The target is mitochondrial glutaredoxin-2 from Mollusca.

Target sequence: MGGQPSVLDKPEASFIKAAVAENCVVVFSKTSCPYCHSTKKLFQDLGVQPQVYELNQRSDGEAIQDVLSEMTGARTVPRVFVNGQCIGGNSDTQSLHKSGKLLQLIQQCSN

Starting nanobody, numbered sequentially like the target: QVQLVESGGGLVQAGGSLRLSCAASGFTFEFFRMAWFRRAPGKEREFVAAIEGYKGRTYYTDSVKGRFTISRDHAKNTVSLQMNSLRPEDTAVYYCARQEIPGIGDEPEDYAYWGQGTRVTVSA

Predicted starting complex, target first:
């Protein structure tokens, strides 16, 4: 039976799902990461305040990052979510912005 | 390591049913839109159905509404397409895909991960 049901039972998976469900924009980040700074600045320039989780400042940060990897297929930061969807990392977020699709996704969020 | 493998295609008489399955590995569905596309002989890939990761909303092209149902099974990590009341014009290779570029549409360019396809032939 599918190789990933055990990840869905972890408390970190519940945390990630709740964070993504409750916030229009979520960024899993590390404070020393330049790409994470670029992503946060992009949202700030759009007038959007992301919910940010600095994984290097949490005792469960590595476990969250491992579960993000299992759920999305990538372990890197930033790991970005808009309107309940994983949109990727910094380069993906910048690309969506340049095409105008990022703002469209943000506008689809329920307030 | 994201992989998608389709199965369940075959030959069926018009009016019959088939269930396609897409086994996914390397991710789980909670945050990704998944879709079925098809390519009929001599034509380009066209959108058939999608299911959103968040909230699980479903979308269908007009020609399949009421006949096809997309669903997912988180325990098996599969996406399925139940195809009922099949018609000869449903003959195509069917592809499972995961959206990589979120957007408001379901164009092939919005999807980066594709399976190899499963052939469905509907005889008159």
């Amino acid at each position: 039976m599918g190789g990933q049901p055990s990840v869905l039972d972890k408390p970190e998976a519940s945390f990630i799902k709740a964070a993504v469900a409750e916030n229009c924009v979520v960024v899993f980040s590390k404070t020393s990461c330049p790409y994470c700074h670029s992503t946060k600045k992009l949202f700030q320039d759009l007038g959007v305040q992301p919910q940010v989780y600095e994984l290097n400042q949490r005792s469960d940060g590595e476990a969250i990052q491992d579960v993000l990897s299992e759920m999305t297929g990538a372990r890197t930061v930033p790991r970005v979510f808009v309107n309940g969807q994983c949109i990727g990392g910094n380069s993906d977020t910048q690309s969506l912005h340049k095409s105008g699709k990022l703002l469209q996704l943000i506008q689809q969020c329920s307030n | 390591q994201v992989q998608l493998v389709e199965s369940g295609g075959g030959l069926v008489q018009a009016g019959g049913s088939l269930r396609l399955s897409c086994a996914a590995s390397g991710f789980t569905f909670e945050f990704f839109r998944m879709a079925w596309f098809r390519r009929a002989p001599g034509k380009e890939r066209e959108f058939v159905a999608a299911i959103e990761g968040y909230k699980g909303r479903t979308y269908y092209t007009d020609s399949v509404k009421g006949r096809f149902t997309i669903s997912r099974d988180h325990a098996k990590n599969t996406v399925s397409l139940q195809m009922n009341s099949l018609r000869p014009e449903d003959t195509a290779v069917y592809y499972c895909a995961r959206q990589e570029i979120p957007g408001i549409g379901d164009e092939p360019e919005d999807y980066a991960y594709w399976g190899q396809g499963t052939r469905v032939t509907v005889s008159a």

All complexes described here are computed models, so every binding outcome is a prediction rather than a measurement.

Round 1 makes the substitution F31→L in the binder's CDR1, where the ring lies against target I16, K17, V20, M71, F81, Q85 and C86 and the backbone hydrogen-bonds to C86. The variant scores far below the starting design and has no reliable modeled pose. Leucine is also hydrophobic, but probably fills this largely nonpolar site less completely.

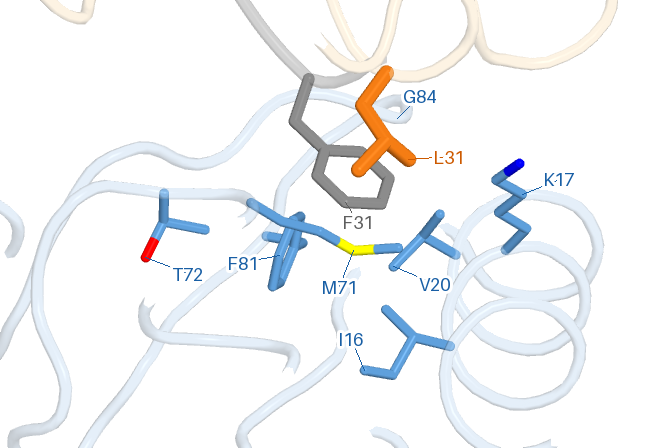
F31→L near target V20, M71 and F81, with the old side chain gray, the new one orange and target residues blue. These views use one predicted model apiece and draw its polar contacts as dashes; the text follows the consensus of the predictions, so the two can differ.

Round 2 tries Y54→F in CDR2, at a tyrosine resting on target A21 and G84. The calculation strongly disfavors it, and the binder can no longer be placed with confidence. Only a hydroxyl is removed, and the tyrosine's contacts do not explain so large an effect.

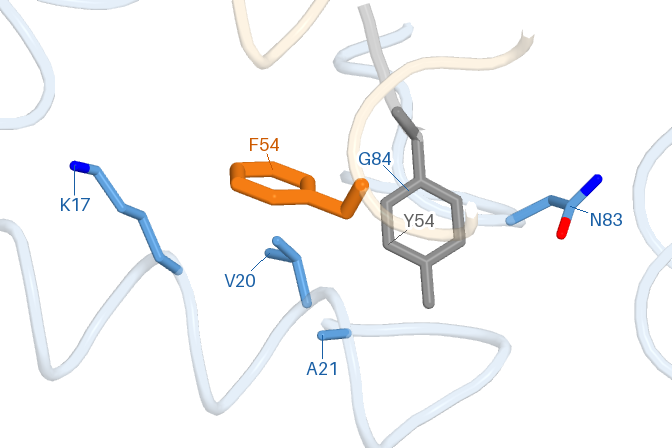
Y54→F beside target K17, A21 and G84.

Round 3 combines E30→L/F32→L/R98→L. Binder E30 touches target L8, K17 and M71, F32 touches T72 and C86, and R98 hydrogen-bonds to the T72 backbone. This design comes out far behind in the prediction, with no dependable pose. Losing either polar groups or aromatic surface could be responsible.

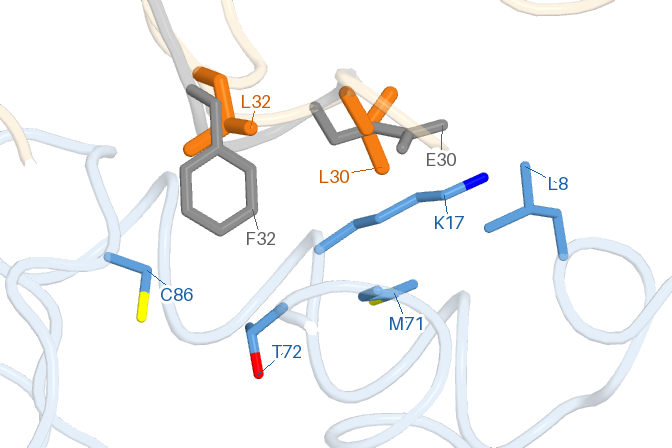
E30→L and F32→L with target K17, M71, T72 and C86.

In round 4, E30→S/Y54→F/I104→P alters the same glutamate and tyrosine, along with a CDR3 isoleucine that meets target Q104. The result is far inferior by the score, and its placement is uncertain. Y54→F had that effect alone, so little can be learned about its companions.

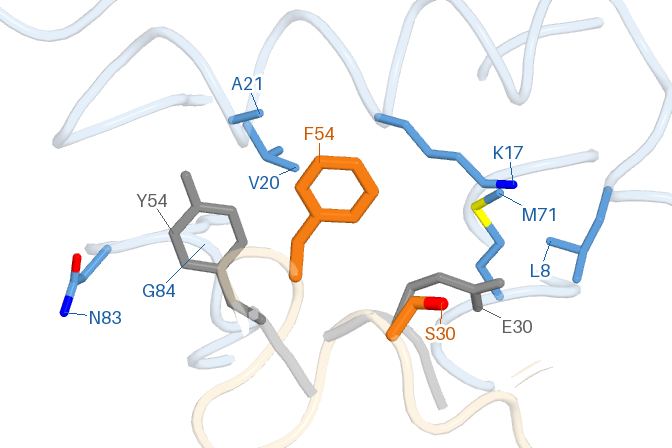
Y54→F and E30→S with target L8, K17, A21 and G84.

Round 5 introduces K55→V/G103→T/I104→L. Binder K55 has no stable partner, G103 grazes target L105, and I104 lies on target Q104. The variant scores above the start and becomes the best design so far. L104 now reaches target K101, Q104 and L105, T103 forms a backbone hydrogen bond with K101, and V55 stays free. Elsewhere, binder E30 gains a salt bridge to target K17 and E52 meets target Q85, while some CDR1 packing shifts. A closer CDR3 fit is a plausible cause, although no substitution is isolated.

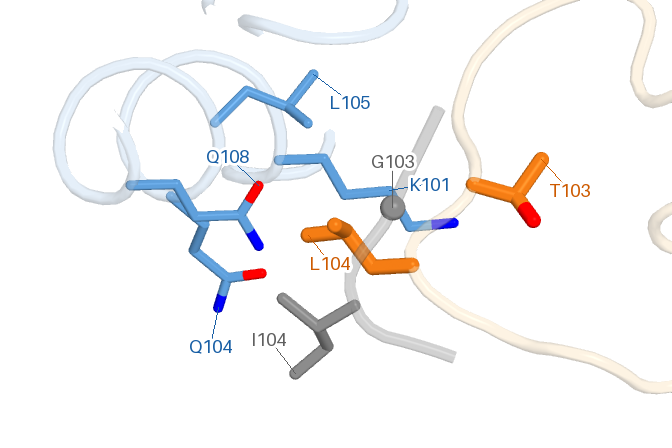
I104→L and G103→T beside target K101, Q104 and L105.

Round 6 applies L104→G to this new design, at the side chain lying across target K101, Q104 and L105. The change is disfavored by the calculation. Glycine only brushes K101, which suggests that the leucine's packing along this target helix is useful.

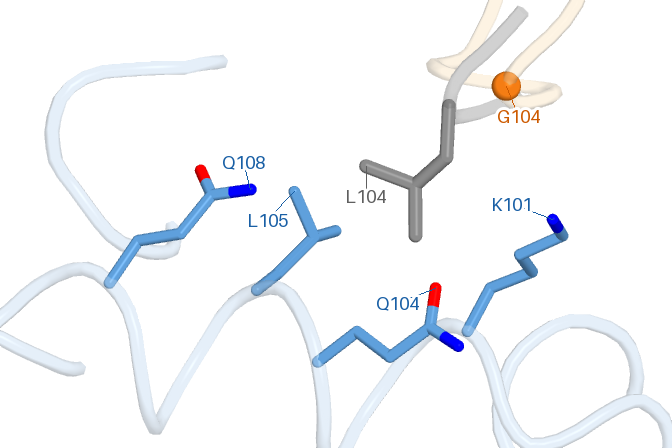
L104→G opposite target K101, Q104 and L105.

Round 7 tests E52→D/R98→S/P102→G. Binder E52 contacts target Q85, R98 skims T72, and P102 sits against Q85, I87 and L105. The variant scores far below the best design so far. D52 and G102 make only glancing contacts, S98 has no steady partner, and the backbone hydrogen bonds from binder T28 and T103 disappear. Glycine may cost CDR3 both packing and rigidity, though the other substitutions could contribute.

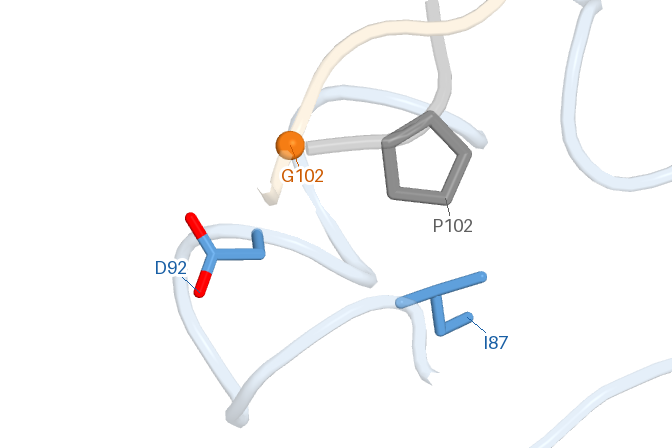
P102→G near target I87 and D92, with the old binder laid onto the new pose.

Round 8 makes T28→I, at a CDR1 residue that touches target M71 and shares a backbone hydrogen bond with it. It comes out behind in the prediction. Isoleucine keeps those interactions and adds target L8, while binder Y54 loses contact with target K17. A shift in the neighboring loop may offset the added packing.

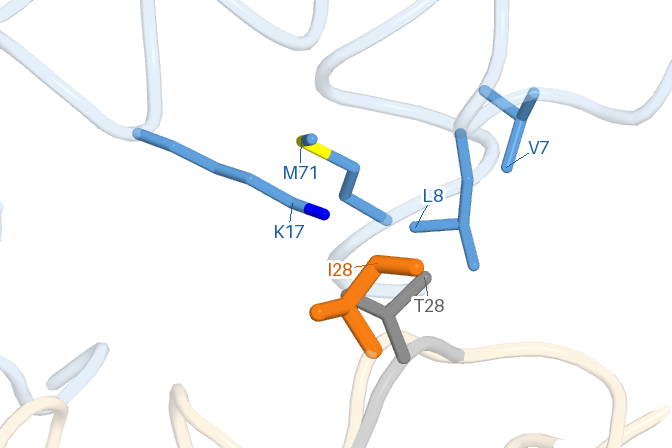
T28→I beside target L8, K17 and M71.

Round 9 brings together F32→Y/E52→D/L104→R. The old residues meet, respectively, target T72 and C86, target Q85, and target K101, Q104 and L105. By the model, this variant is much less likely to bind, and no trustworthy pose emerges. Arginine near target K101 could be repelled, but its effect cannot be separated from the others.

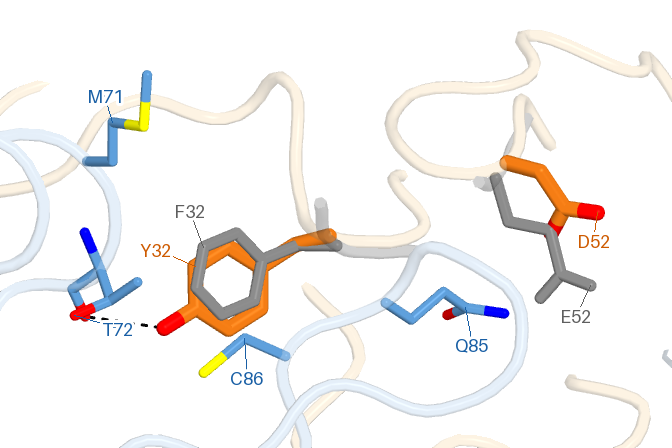
F32→Y and E52→D with target T72, Q85 and C86.

Round 10 tries F31→D/F32→V/P102→I. Binder F31 occupies the site around target V20, M71 and F81, F32 covers T72 and C86, and P102 meets Q85, I87 and L105. The combination is heavily disfavored by the calculation and lacks a convincing pose. Burying aspartate among nonpolar side chains is one likely cost.

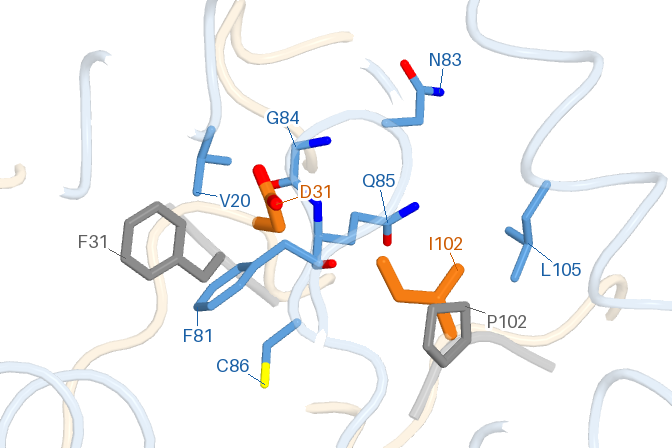
F31→D and P102→I near target V20, F81, Q85 and L105, with the variant laid onto the earlier design's pose.

In round 11, Y54→I replaces a ring that now rests on target K17 and A21. The design is far inferior by the score. Isoleucine retains both partners and adds target V20, so the contacts do not account for the drop.

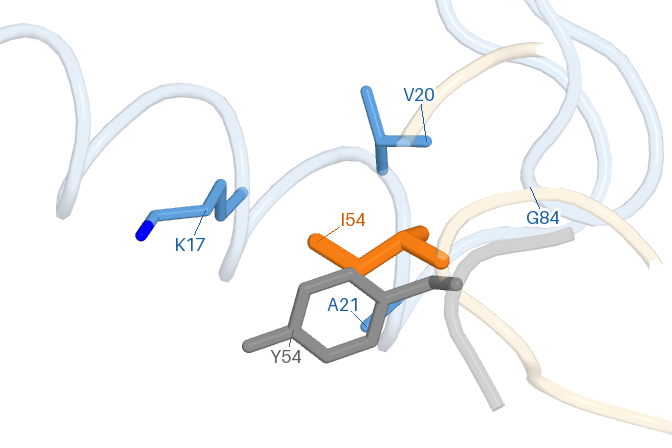
Y54→I beside target K17, V20 and A21.

Round 12 combines G26→S/T28→I/Y54→I. Binder G26 lightly touches target E70, T72 and G73, T28 lies on M71, and Y54 on K17 and A21. This variant comes out ahead in the prediction, and all three substitutions are carried forward. S26 and I28 keep their predecessors' contacts, while I54 fits against target K17, V20, A21 and G84 and forms a backbone hydrogen bond with G84. Each isoleucine scored lower alone, so the benefit seems to depend on the combination, perhaps through a loop adjustment that permits this bond. G26→S is not tested separately.

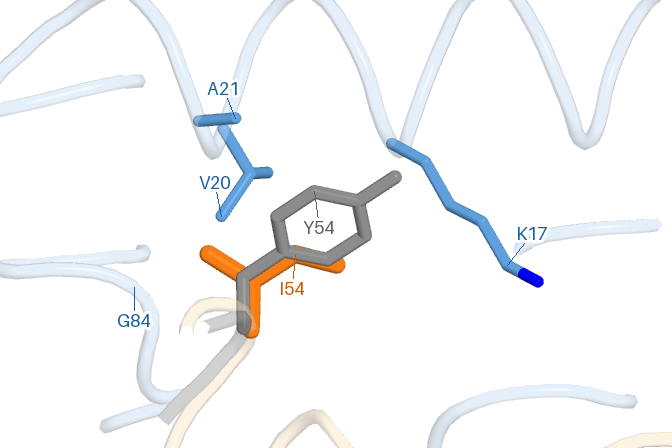
Y54→I with target K17, V20, A21 and G84.

Round 13 examines E52→D alone, shortening the CDR2 side chain that meets target Q85. It scores below the best design so far. Aspartate keeps the charge and still touches Q85, but glutamate's extra reach may position the carboxylate better for hydrogen bonding.

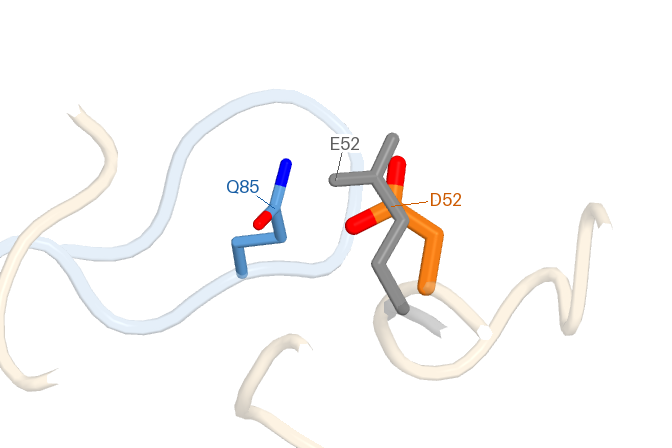
E52→D next to target Q85.

Round 14 makes V55→K, restoring the original residue where valine has no lasting target contact. The calculation favors it, and it becomes the best design so far. Lysine only grazes target N83 and C109. A charged residue may suit this peripheral position, but such faint contacts offer no firm explanation.

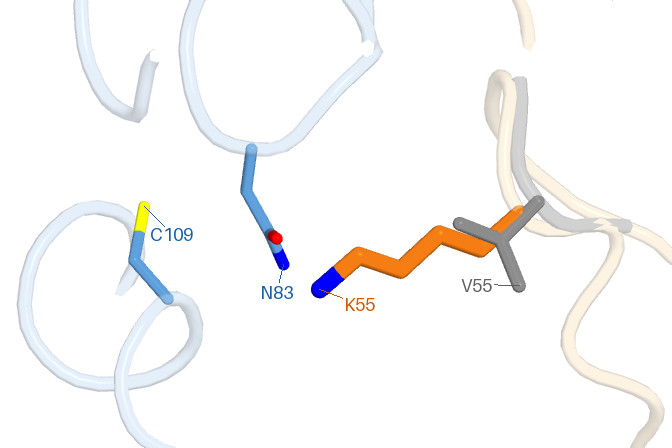
V55→K near target N83 and C109.

Round 15 introduces R33→K/I101→F/P102→L. Binder R33 brushes target Q85, I101 lies against I87, D92 and L96, and P102 against Q85, I87 and L105. The variant falls far behind in the prediction. K33 still brushes Q85, F101 gains target C86 and G88 but leaves L96, and L102 loses I87. Binder K55 gains a hydrogen bond to target N83, while T103 loses its bond to target K101. The bulkier residues may displace CDR3.

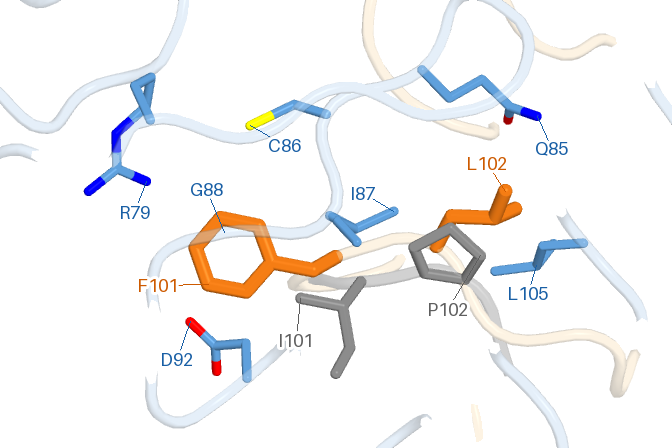
P102→L and I101→F among target Q85, I87, D92 and L105.

Round 16 tests F31→R/I101→M/L104→Y, at binder residues touching the target's F81 site, its I87 and L96 patch, and its K101 to L105 stretch, respectively. The model rates this design much less likely to bind and cannot place it reliably. A charge in the nonpolar F81 site is a reasonable suspect, though not an isolated one.

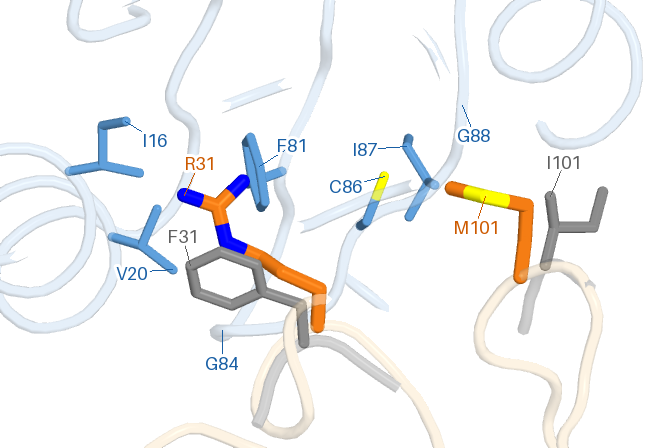
F31→R and I101→M near target V20, F81 and I87, with the variant laid onto the earlier design's pose.

Round 17 tries I54→F, where isoleucine contacts target K17, V20, A21 and G84. The result is inferior by the score. Phenylalanine preserves the backbone bond to G84 but gives up packing against V20 and G84, and binder E52 loses its hydrogen bond to target Q85. In this background, the branched side chain appears to fit better than a ring.

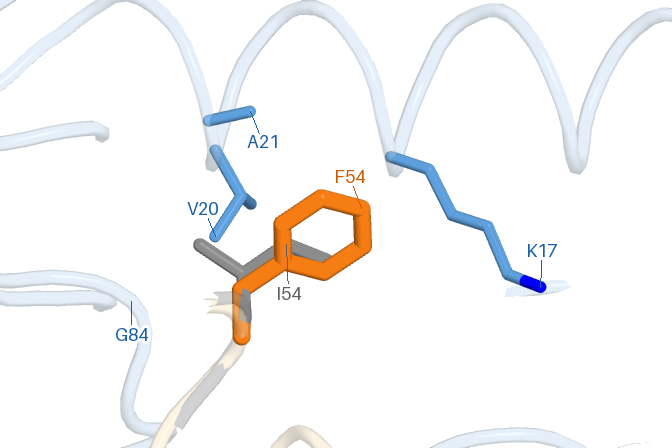
I54→F beside target K17, V20, A21 and G84.

In round 18, L104→T changes the leucine spanning target K101, Q104 and L105. It scores far below the best design so far. Threonine makes only faint contact with Q104, and binder T103 loses its backbone bond to K101. Like glycine, it is probably too small to seat the loop against the helix.

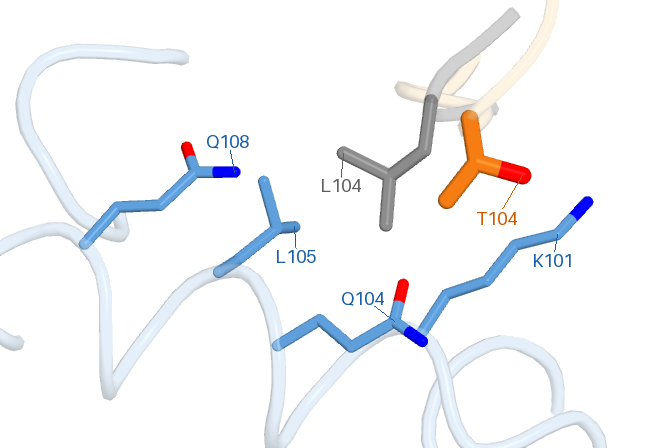
L104→T opposite target K101, Q104 and L105.

Round 19 makes F31→W, enlarging the ring that sits among target I16, V20, M71 and F81. The calculation strongly disfavors it. Tryptophan keeps these partners and adds packing with target K17 and C86, but binder I28 and E52 lose their hydrogen bonds to the target, and I54 leaves V20. The larger ring seems to push neighboring contacts out of place.

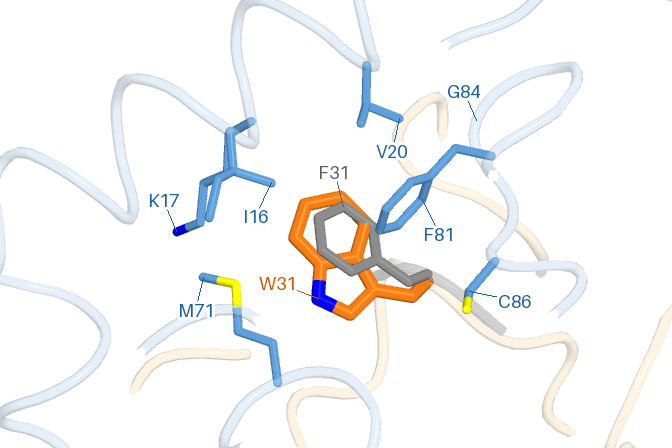
F31→W among target I16, V20, M71 and F81.

The best design overall is that of round 14, which carries G26→S/T28→I/Y54→I/G103→T/I104→L. It is far superior to the start by the score, and its interface is modeled with confidence.

Final sequence: QVQLVESGGGLVQAGGSLRLSCAASSFIFEFFRMAWFRRAPGKEREFVAAIEGIKGRTYYTDSVKGRFTISRDHAKNTVSLQMNSLRPEDTAVYYCARQEIPTLGDEPEDYAYWGQGTRVTVSA

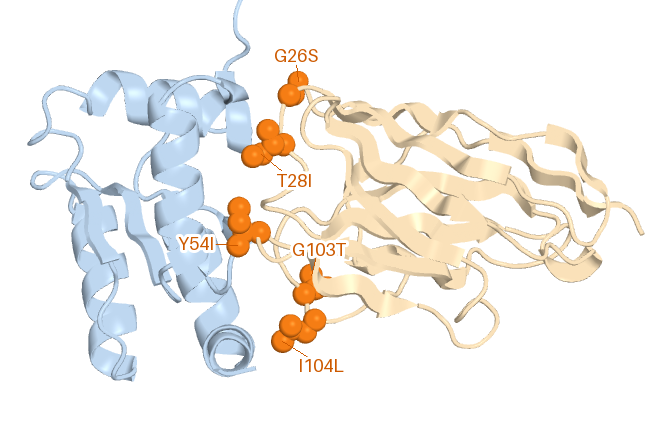
The final complex, with the target pale blue, the binder pale orange and side chains that differ from the start as orange spheres.

Against this target, the predictions favor closely sized hydrophobic side chains supported by backbone hydrogen bonds. In CDR1, they favor phenylalanine at binder position 31, filling the site formed by target I16, V20, M71 and F81 while its backbone pairs with C86. Around it, binder F32 covers target T72 and C86, and E30 forms a salt bridge with target K17, although neither is varied alone. In CDR2, glutamate is preferred to aspartate at 52, facing target Q85, and lysine to valine at 55. Isoleucines at 28 and 54, whose backbones bond to target M71 and G84, are favored when introduced together with S26, but not singly.

In CDR3, the favored design lays I101 and P102 over the surface around target I87, bonds T103 to target K101, and sets a leucine at 104 against the helix bearing target Q104 and L105. The predictions argue against a smaller or larger side chain at binder position 31, phenylalanine at 54, and small residues at 104. Charges at 31 and replacements for I101 or P102 also look unpromising, though that evidence comes only from combined substitutions.